The target is trehalose 6-phosphate phosphatase from Micrococcales.

Target sequence: MALPASLTAALEELARRPSVLVASDFDGVLAPFVQDPMDAKPLEGTIDDLAALAALPRTHAAVVSGRDLDVLTELTGLEDGSPVTRIGSHGAQSSHDDADDLGEEQQQLLERLTGDLHDVVEAHPGVRLEHKPAATVLHTRGQEEHVAEAAVRSALEVAQRHTGVKVLQGKNVVEMSVVTADKGTALKALQEKVGADAALYIGDDVTDEHAFEVMAEPDVSVKVGEGETAARFRVDSGEQVAEALRLLVRLRREATAS

Starting nanobody, numbered sequentially along its chain: QVQLVESGGGLVQAGGSLRLSCAASGFTDRIVYRYWYRQAPGKEREWVAAINVSSGSTRYADSVKGRFTISRDNAKNTVYLQMNSLKPEDTAVYYCNVAAADRGGWLDFYWGQGTQVTVSA

The predicted pose of the binder on its target:
């Protein structure tokens, strides 16, 4: 499938920028939708092309997803040593993060939050905490329903005591974060951290609109599929996304070889 | 913008009843849960009741179960706490709280200023 000529021209211009971030949603963009979400597989070549981009001078690559980071890692096959950044839970989780990225107040907030959550674990033996750089996660898997519900309620009470804590509820998990998280803020934070002059973002749903809304020329924003969008460009399918990434690898190699 | 306006507090004799209200306005994020909390003098704030706005499912602290009822009027964006068989130990400032989901699905929490309930012996 041929890419729209306007998108091709925009990718050519993007590839000539001094420093470039290439980011994409996973589901419906790099991987087709399937009935069992754990059966999702990336289209051939897409993950490899992101890795190839990330290996080029002044070029950075990321996958930005609503999926939990561990699930995203499994489905993409991107290991911890990969140059491709993985951002999960709509921006709340990053494979690129470390404790040095938190401000002092946020670090102190996380410590206080985690300390209070130990009381929840003590009251509900079998409930566990997982520690992430900007969040603490309560796990209730394996507990009877009434125990899990009481632990979740207690964790929500803890979170409510601390200004600046946001909560994401999932099945058998409650993630409590000290940073603001959506795909727009995650994209901009990564772009700033790596020093990219311009970014490409490819997405297909409402959460990706958050990223499109914070992008402007010379950025390239691409919506996959039908629907109203803030993106500058549109493609019809994941196959066109794969073609766009392949083209960008070639263009960026040429631009950075000099 | 975001406002939570509590009303209905006051002085009541033991065994009596009060009905608290909390009207929510100015929210652009989706309201997911509504809560009542209370704080007695010298004590930590404690959870009293919760309602899931969408399903109408309710939960109560053991100390109030059977005496207090949380309910909602989604058209008015208002929740109520019907408090029956009040005891002196129910004396507290009662706070409403909203959990609203942002565009990423993350809950943020909003507090009202509180309304005083005093139960005399």
């Amino acid at each position: 499938m041929a890419l729209p000529a306007s998108l091709t021209a925009a990718l050519e211009e993007l590839a000539r920028r001094p420093s470039v971030l290439v980011a994409s949603d996973f589901d419906g963009v790099l991987a087709p939708f399937v009935q069992d979400p754990m059966d999702a597989k990336p289209l051939e070549g897409t993950i490899d092309d992101l890795a190839a981009l990330a290996a080029l001078p002044r070029t950075h690559a990321a996958v930005v997803s609503g999926r939990d980071l561990d699930v995203l890692t499994e489905l993409t096959g991107l290991e911890d040593g990969s140059p491709v950044t993985r951002i999960g839970s709509h921006g709340a989780q990053s494979s690129h993060d470390d404790a040095d990225d938190l401000g002092e107040e946020q670090q102190q907030l996380l410590e206080r939050l985690t300390g209070d959550l130990h009381d929840v674990v003590e009251a509900h033996p079998g409930v566990r905490l997982e520690h992430k750089p900007a969040a603490t996660v309560l796990h209730t898997r394996g507990q009877e329903e009434h125990v899990a519900e009481a632990a979740v309620r207690s964790a929500l009470e803890v979170a409510q005591r601390h200004t600046g804590v946001k909560v994401l509820q999932g099945k058998n998990v409650v993630e409590m974060s000290v940073v603001t998280a959506d795909k727009g803020t995650a994209l901009k934070a990564l772009q700033e951290k790596v020093g990219a002059d311009a970014a490409l973002y490819i997405g297909d749903d409402v959460t990706d609109e958050h990223a499109f809304e914070v992008m402007a020329e010379p950025d390239v924003s691409v919506k996959v599929g039908e629907g109203e969008t803030a993106a500058r460009f549109r493609v019809d399918s994941g196959e066109q996304v794969a073609e766009a990434l392949r083209l960008l690898v070639r263009l960026r190699r040429e631009a950075t070889a000099s | 913008q975001v406002q939570l306006v509590e009303s209905g507090g006051g002085l009541v004799q033991a065994g009596g009843s009060l009905r608290l209200s909390c009207a929510a306005s100015g929210f652009t994020d989706r309201i997911v849960y509504r809560y009542w909390y209370r704080q007695a003098p010298g004590k930590e704030r404690e959870w009293v009741a919760a309602i899931n706005v969408s399903s109408g499912s309710t939960r109560y602290a053991d100390s109030v179960k059977g005496r207090f009822t949380i309910s909602r009027d989604n058209a008015k964006n208002t929740v109520y706490l019907q408090m029956n068989s009040l005891k002196p130990e129910d004396t507290a400032v009662y706070y409403c709280n909203v959990a609203a989901a942002d565009r990423g699905g993350w809950l943020d929490f909003y507090w009202g200023q509180g309304t005083q309930v005093t139960v005399s012996a």

Every structure and verdict here comes from computation, and no affinity has been measured.

## Step 1: Y35G

The Y35G variant is predicted to bind worse, so the starting design remains the template. The binder's Y35, in CDR1, only grazes the target's L156 and Q160, yet with glycine no reliable binding pose emerges. Such light contacts explain little, though removing the whole side chain may loosen the binder's own surface.

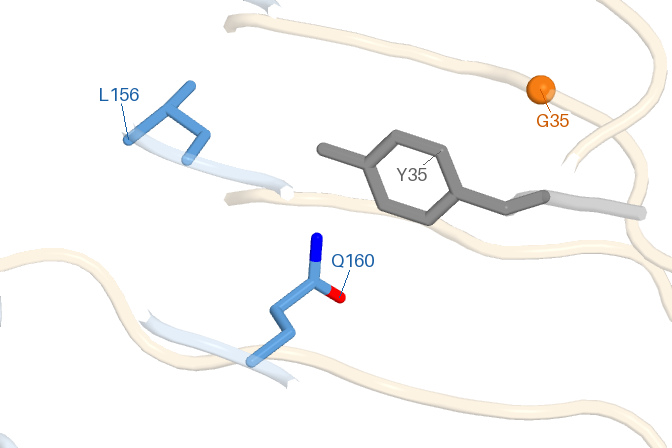
Y35G beside the target's L156 and Q160, with the old side chain in gray, the new residue in orange and target residues in blue. Each close-up shows one of several predicted models, with close polar atoms joined by dashes; the text follows the consensus of the predictions, so the two can differ.

## Step 2: N52D and G104A

If I had to sum up the prediction for N52D with G104A in a word, it'd be better. Position 52, in CDR2, makes no consistent target contact either way. In CDR3, G104 brushes the target's H90, L168 and H210, while alanine brushes only L168. The binder's Y37 also loses contact with the target's E157. None of this explains the gain, and neither mutation can claim it alone. Both enter the template.

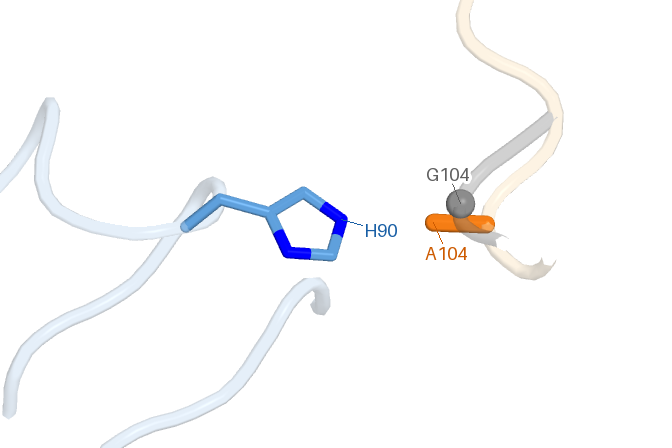
G104A near the target's H90, with the old binder overlaid on the new pose.

## Step 3: W106Y and D108E

Predicted affinity goes down with W106Y and D108E, both in CDR3. The broad ring of W106 lies against the target's K166, V167, L168, E175 and S177, whereas tyrosine reaches only K166 and L168. Glutamate keeps the charge of D108 but is longer, and the salt bridge to the target's K166 disappears. Either loss could contribute, and the template stays.

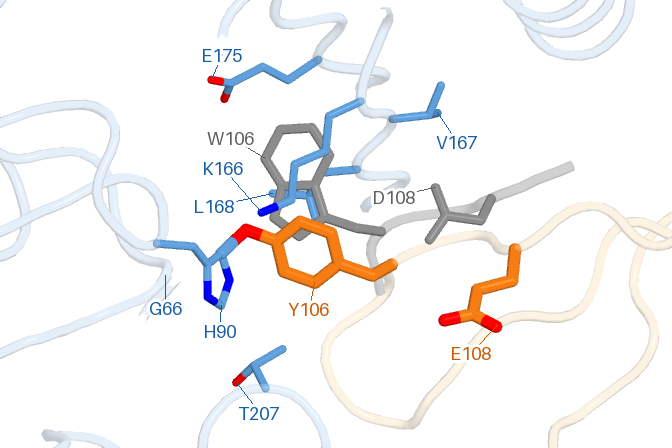
W106Y and D108E, with target residues including K166, V167, L168 and E175.

## Step 4: R103Y and L107D

With R103Y and L107D in CDR3, modelled recognition of the target is far poorer than in the template, and no convincing pose is found. R103 has no stable target contact at this stage. L107, however, forms a backbone hydrogen bond with the target's V167 and nestles against V167 and Q169. Putting a charge in that greasy spot is a plausible culprit, although the pair can't be separated. Both are dropped.

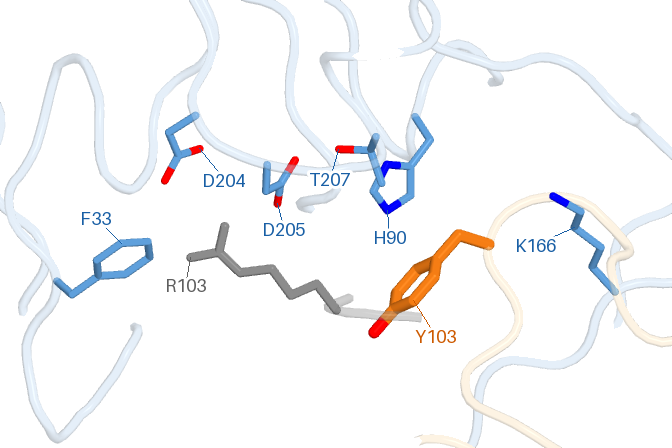
R103Y overlaid on the earlier pose, near target residues including H90, D204, D205 and T207.

## Step 5: W106Y

On its own, W106Y is predicted to bind far worse and is discarded. Tryptophan's contacts with the target's K166–L168 strand, E175 and S177 give way to no dependable pose. This template may rely on the larger ring, but the contacts don't explain why tyrosine fared less badly alongside D108E.

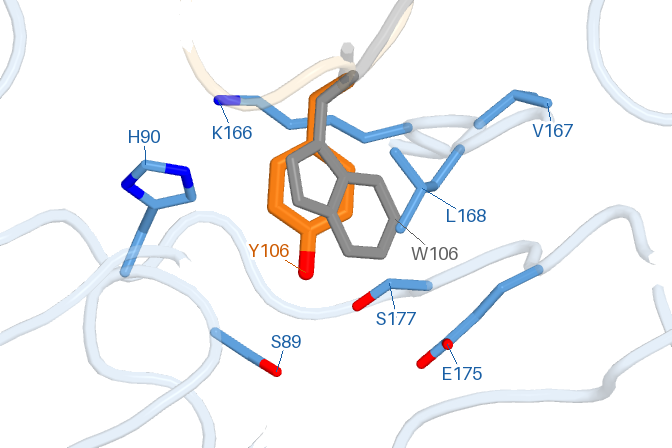
W106Y overlaid on the earlier pose, with target residues including K166, V167, L168, E175 and S177.

## Step 6: R59M

In a word, the forecast for R59M is better. The binder's R59, in CDR2, presses against the target's R153, putting positive charges side by side. Methionine is long but neutral, and it settles against the target's E149, A150 and R153, probably keeping the fit while relieving the repulsion.

Nearby, the binder's Y33 and Y35 pick up the target's V152 and R153 respectively, and its S57 gains a hydrogen bond to E149. Its Y37 lets go of Q160, and W106 of E175. M59 joins the template.

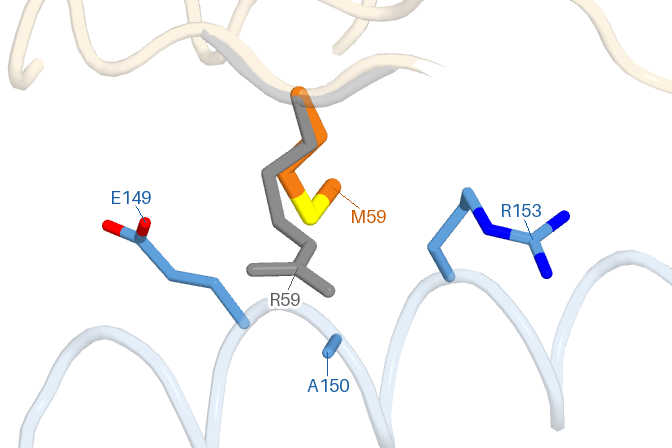
R59M with the target's E149, A150 and R153, the old binder overlaid on the new pose.

## Step 7: F109Y

Predicted affinity falls sharply with F109Y, so the template keeps phenylalanine. This CDR3 residue rests against the target's L156, Q160 and V167, a largely hydrophobic patch between helix and strand. Tyrosine adds only a hydroxyl, yet no reliable pose remains, suggesting a snug site with little tolerance for a polar tip.

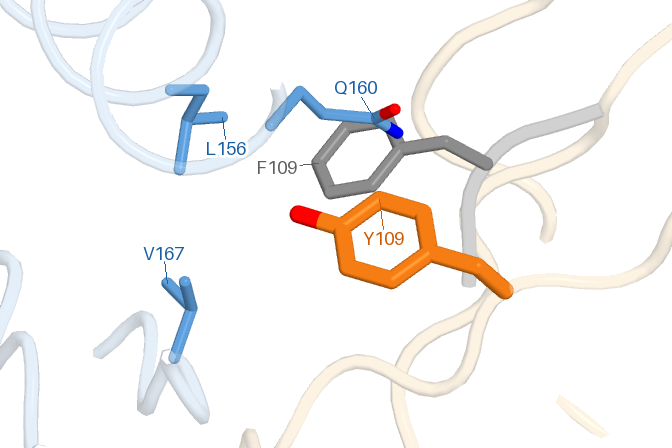
F109Y beside the target's L156, Q160 and V167.

## Step 8: S57E and F109W

In the variant with S57E and F109W, computed recognition is much poorer than in the template, with no trustworthy pose. Glutamate replaces a serine that hydrogen-bonds to the target's E149, risking charge repulsion. Tryptophan may be too bulky for phenylalanine's seat against the target's L156, Q160 and V167. Either could be responsible, and neither is kept.

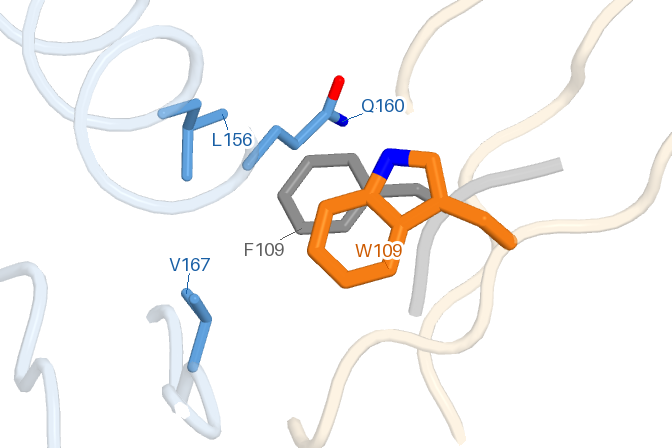
F109W beside the target's L156, Q160 and V167.

## Step 9: Y35N

The Y35N variant is predicted to bind about as well as the template. Tyrosine leans on the target's R153, and asparagine hydrogen-bonds to it instead. The binder's Y37 gains hydrogen bonds to the target's E157 and Q160, and its W47 reaches E157. Meanwhile, its Y33 loses V152, L107 loses L156, and N97 loses its bond to Q160.

These trades appear to cancel, and Y35 stays. Unlike glycine, asparagine still offers a side chain, which may matter more here than a ring.

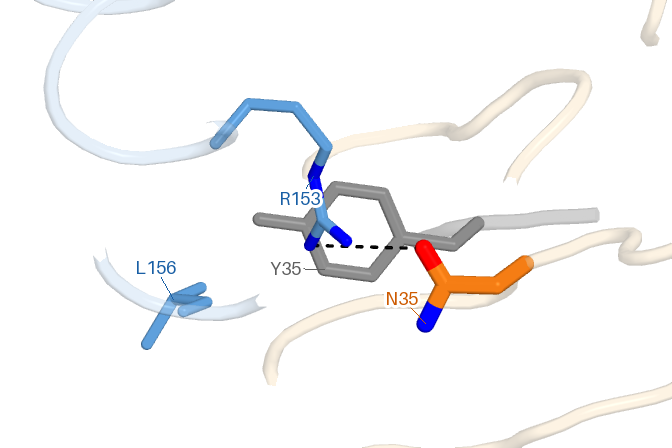
Y35N beside the target's R153 and L156.

## Step 10: W106T and F109H

My short summary of the prediction for W106T with F109H is much worse, and both are dropped. Threonine offers far less surface than tryptophan to the target's K166, V167 and L168, while histidine brings a polar ring to the L156 and V167 patch. No credible pose results, so we can't see which matters more.

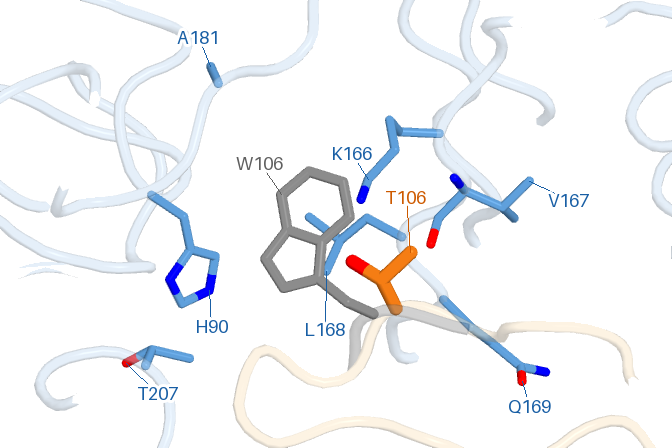
W106T overlaid on the earlier pose, with target residues including K166, V167, L168 and Q169.

## Step 11: D52N

Predicted affinity goes up with D52N, which restores the original residue. In the current template, the binder's D52 lies close to the target's E149, negative beside negative. Asparagine has nearly the same shape without the charge, and it both touches E149 and hydrogen-bonds to it. Turning repulsion into attraction likely explains the gain, and N52 is carried forward.

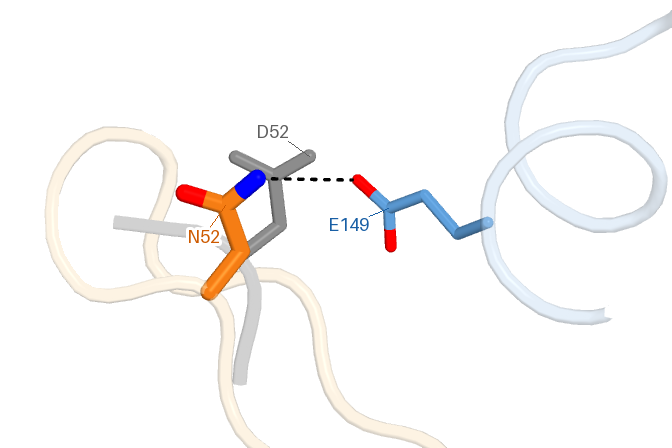
D52N beside the target's E149.

## Step 12: S57Y

With S57Y, modelled recognition improves over the template. Serine's hydrogen bond to the target's E149 is replaced by a ring lying along E145, H146 and E149, so wider coverage of the helix seems to outweigh the lost bond. The binder's Y37 also gains contact and a hydrogen bond with the target's E157, and its R103 forms a salt bridge with E209. Y57 enters the template.

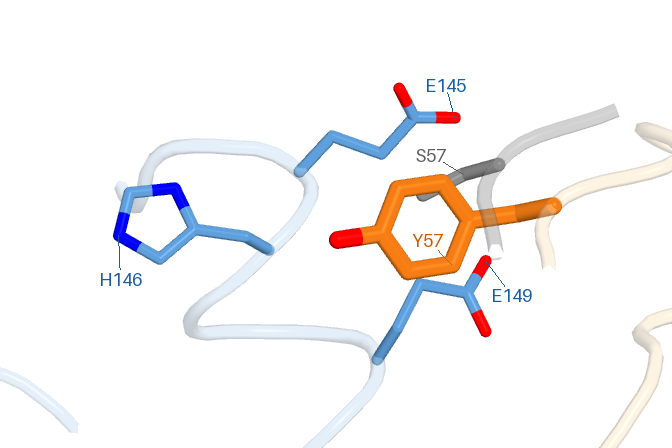
S57Y beside the target's E145, H146 and E149.

## Step 13: D102E and F109Y

The variant with D102E and F109Y is predicted to bind far worse, with no reliable pose, and is set aside. Lengthening D102, in CDR3, may disturb its hydrogen bond to the target's H210. But F109Y was already damaging by itself, so this says little about D102E.

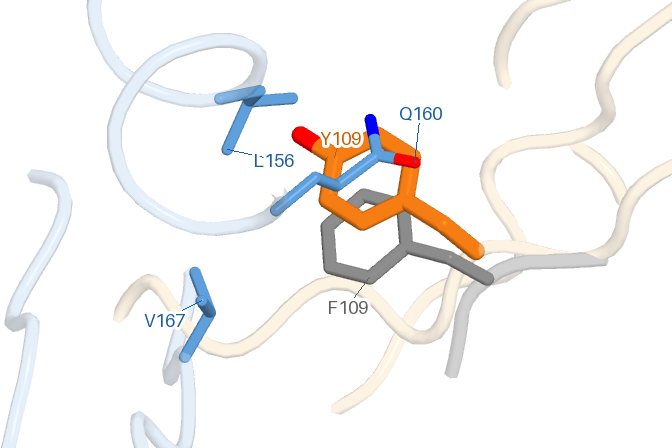
F109Y overlaid on the earlier pose, beside the target's L156, Q160 and V167.

## Step 14: F109V

Summed up briefly, the prediction for F109V is far worse, and the template is unchanged. Valine is hydrophobic but probably too short to span the target's L156, Q160 and V167, and no convincing pose appears. Together with the tyrosine result, this suggests that shape matters as well as greasiness.

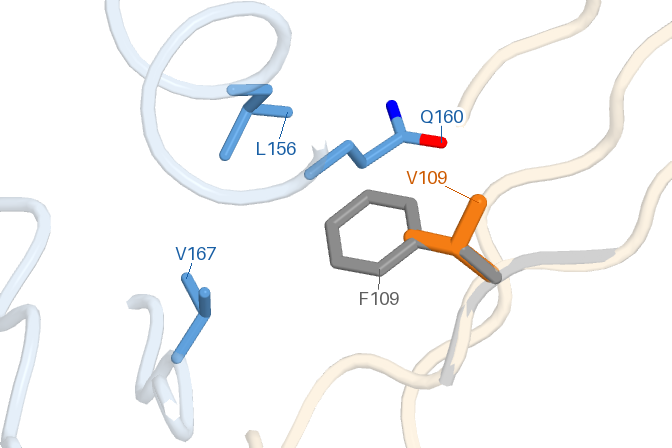
F109V overlaid on the earlier pose, beside the target's L156, Q160 and V167.

## Step 15: S55K

Predicted affinity drops steeply with S55K. The binder's S55, in CDR2, just skims the target's E145 and E149, so lysine might seem a natural partner. Instead the binder adopts a different pose, with K55 grazing the target's Q107. The contacts don't reveal why, and serine stays.

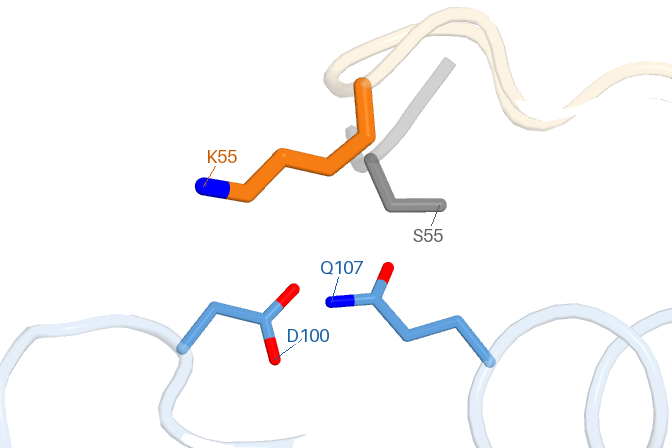
S55K with the target's D100 and Q107, the old binder overlaid on the new pose.

## Step 16: W106Y

This time, computed recognition with W106Y roughly equals the template's, and tryptophan is retained. Tyrosine keeps the target's K166 and L168 but loses V167 and H210. The binder's R103 also loses its salt bridge to E209, and A104 its contact with V206. Since this mutation was very costly in step 5, the improved CDR2 contacts may now cushion it.

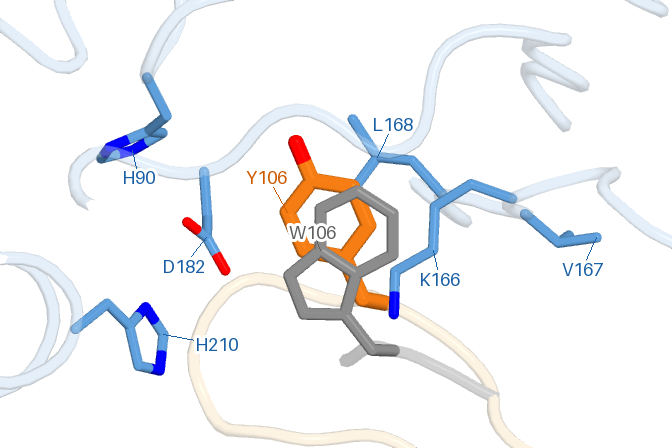
W106Y with target residues including K166, V167, L168 and H210.

## What this target wants

The best design carries S57Y, R59M and G104A. It is predicted to bind far better than the start, with a confidently modelled interface.

Final sequence: QVQLVESGGGLVQAGGSLRLSCAASGFTDRIVYRYWYRQAPGKEREWVAAINVSSGYTMYADSVKGRFTISRDNAKNTVYLQMNSLKPEDTAVYYCNVAAADRAGWLDFYWGQGTQVTVSA

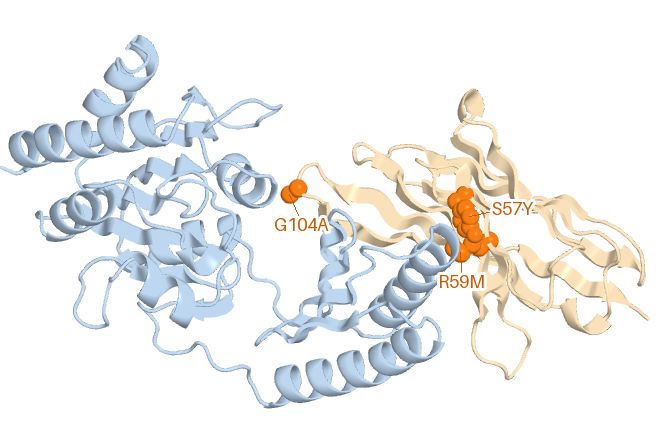
The final complex, with the target in pale blue, the binder in pale orange and side chains that differ from the start as orange spheres.

Along the target's helix from E145 to R153, the predictions favor neutral binder side chains: a hydrogen-bonding asparagine at 52, a broad tyrosine at 57 and methionine at 59. They favor a small serine at 55, and accept tyrosine or asparagine at 35.

At the target's K166–Q169 strand and neighboring L156, they favor hydrophobic CDR3 residues. The binder's F109 looks strictest, since every variant replacing it fares far worse. L107 supplies a backbone bond, and W106 is the safer choice at its position, with tyrosine tolerated only in the final template. The binder's Y33, Y37, N97, D102 and R103 add polar contacts, though none was tested alone, nor was A104.

The predictions argue against placing like charges beside the target's E149 or R153, stripping the binder's position 35 to glycine, putting lysine at 55, or changing the size or polarity of F109.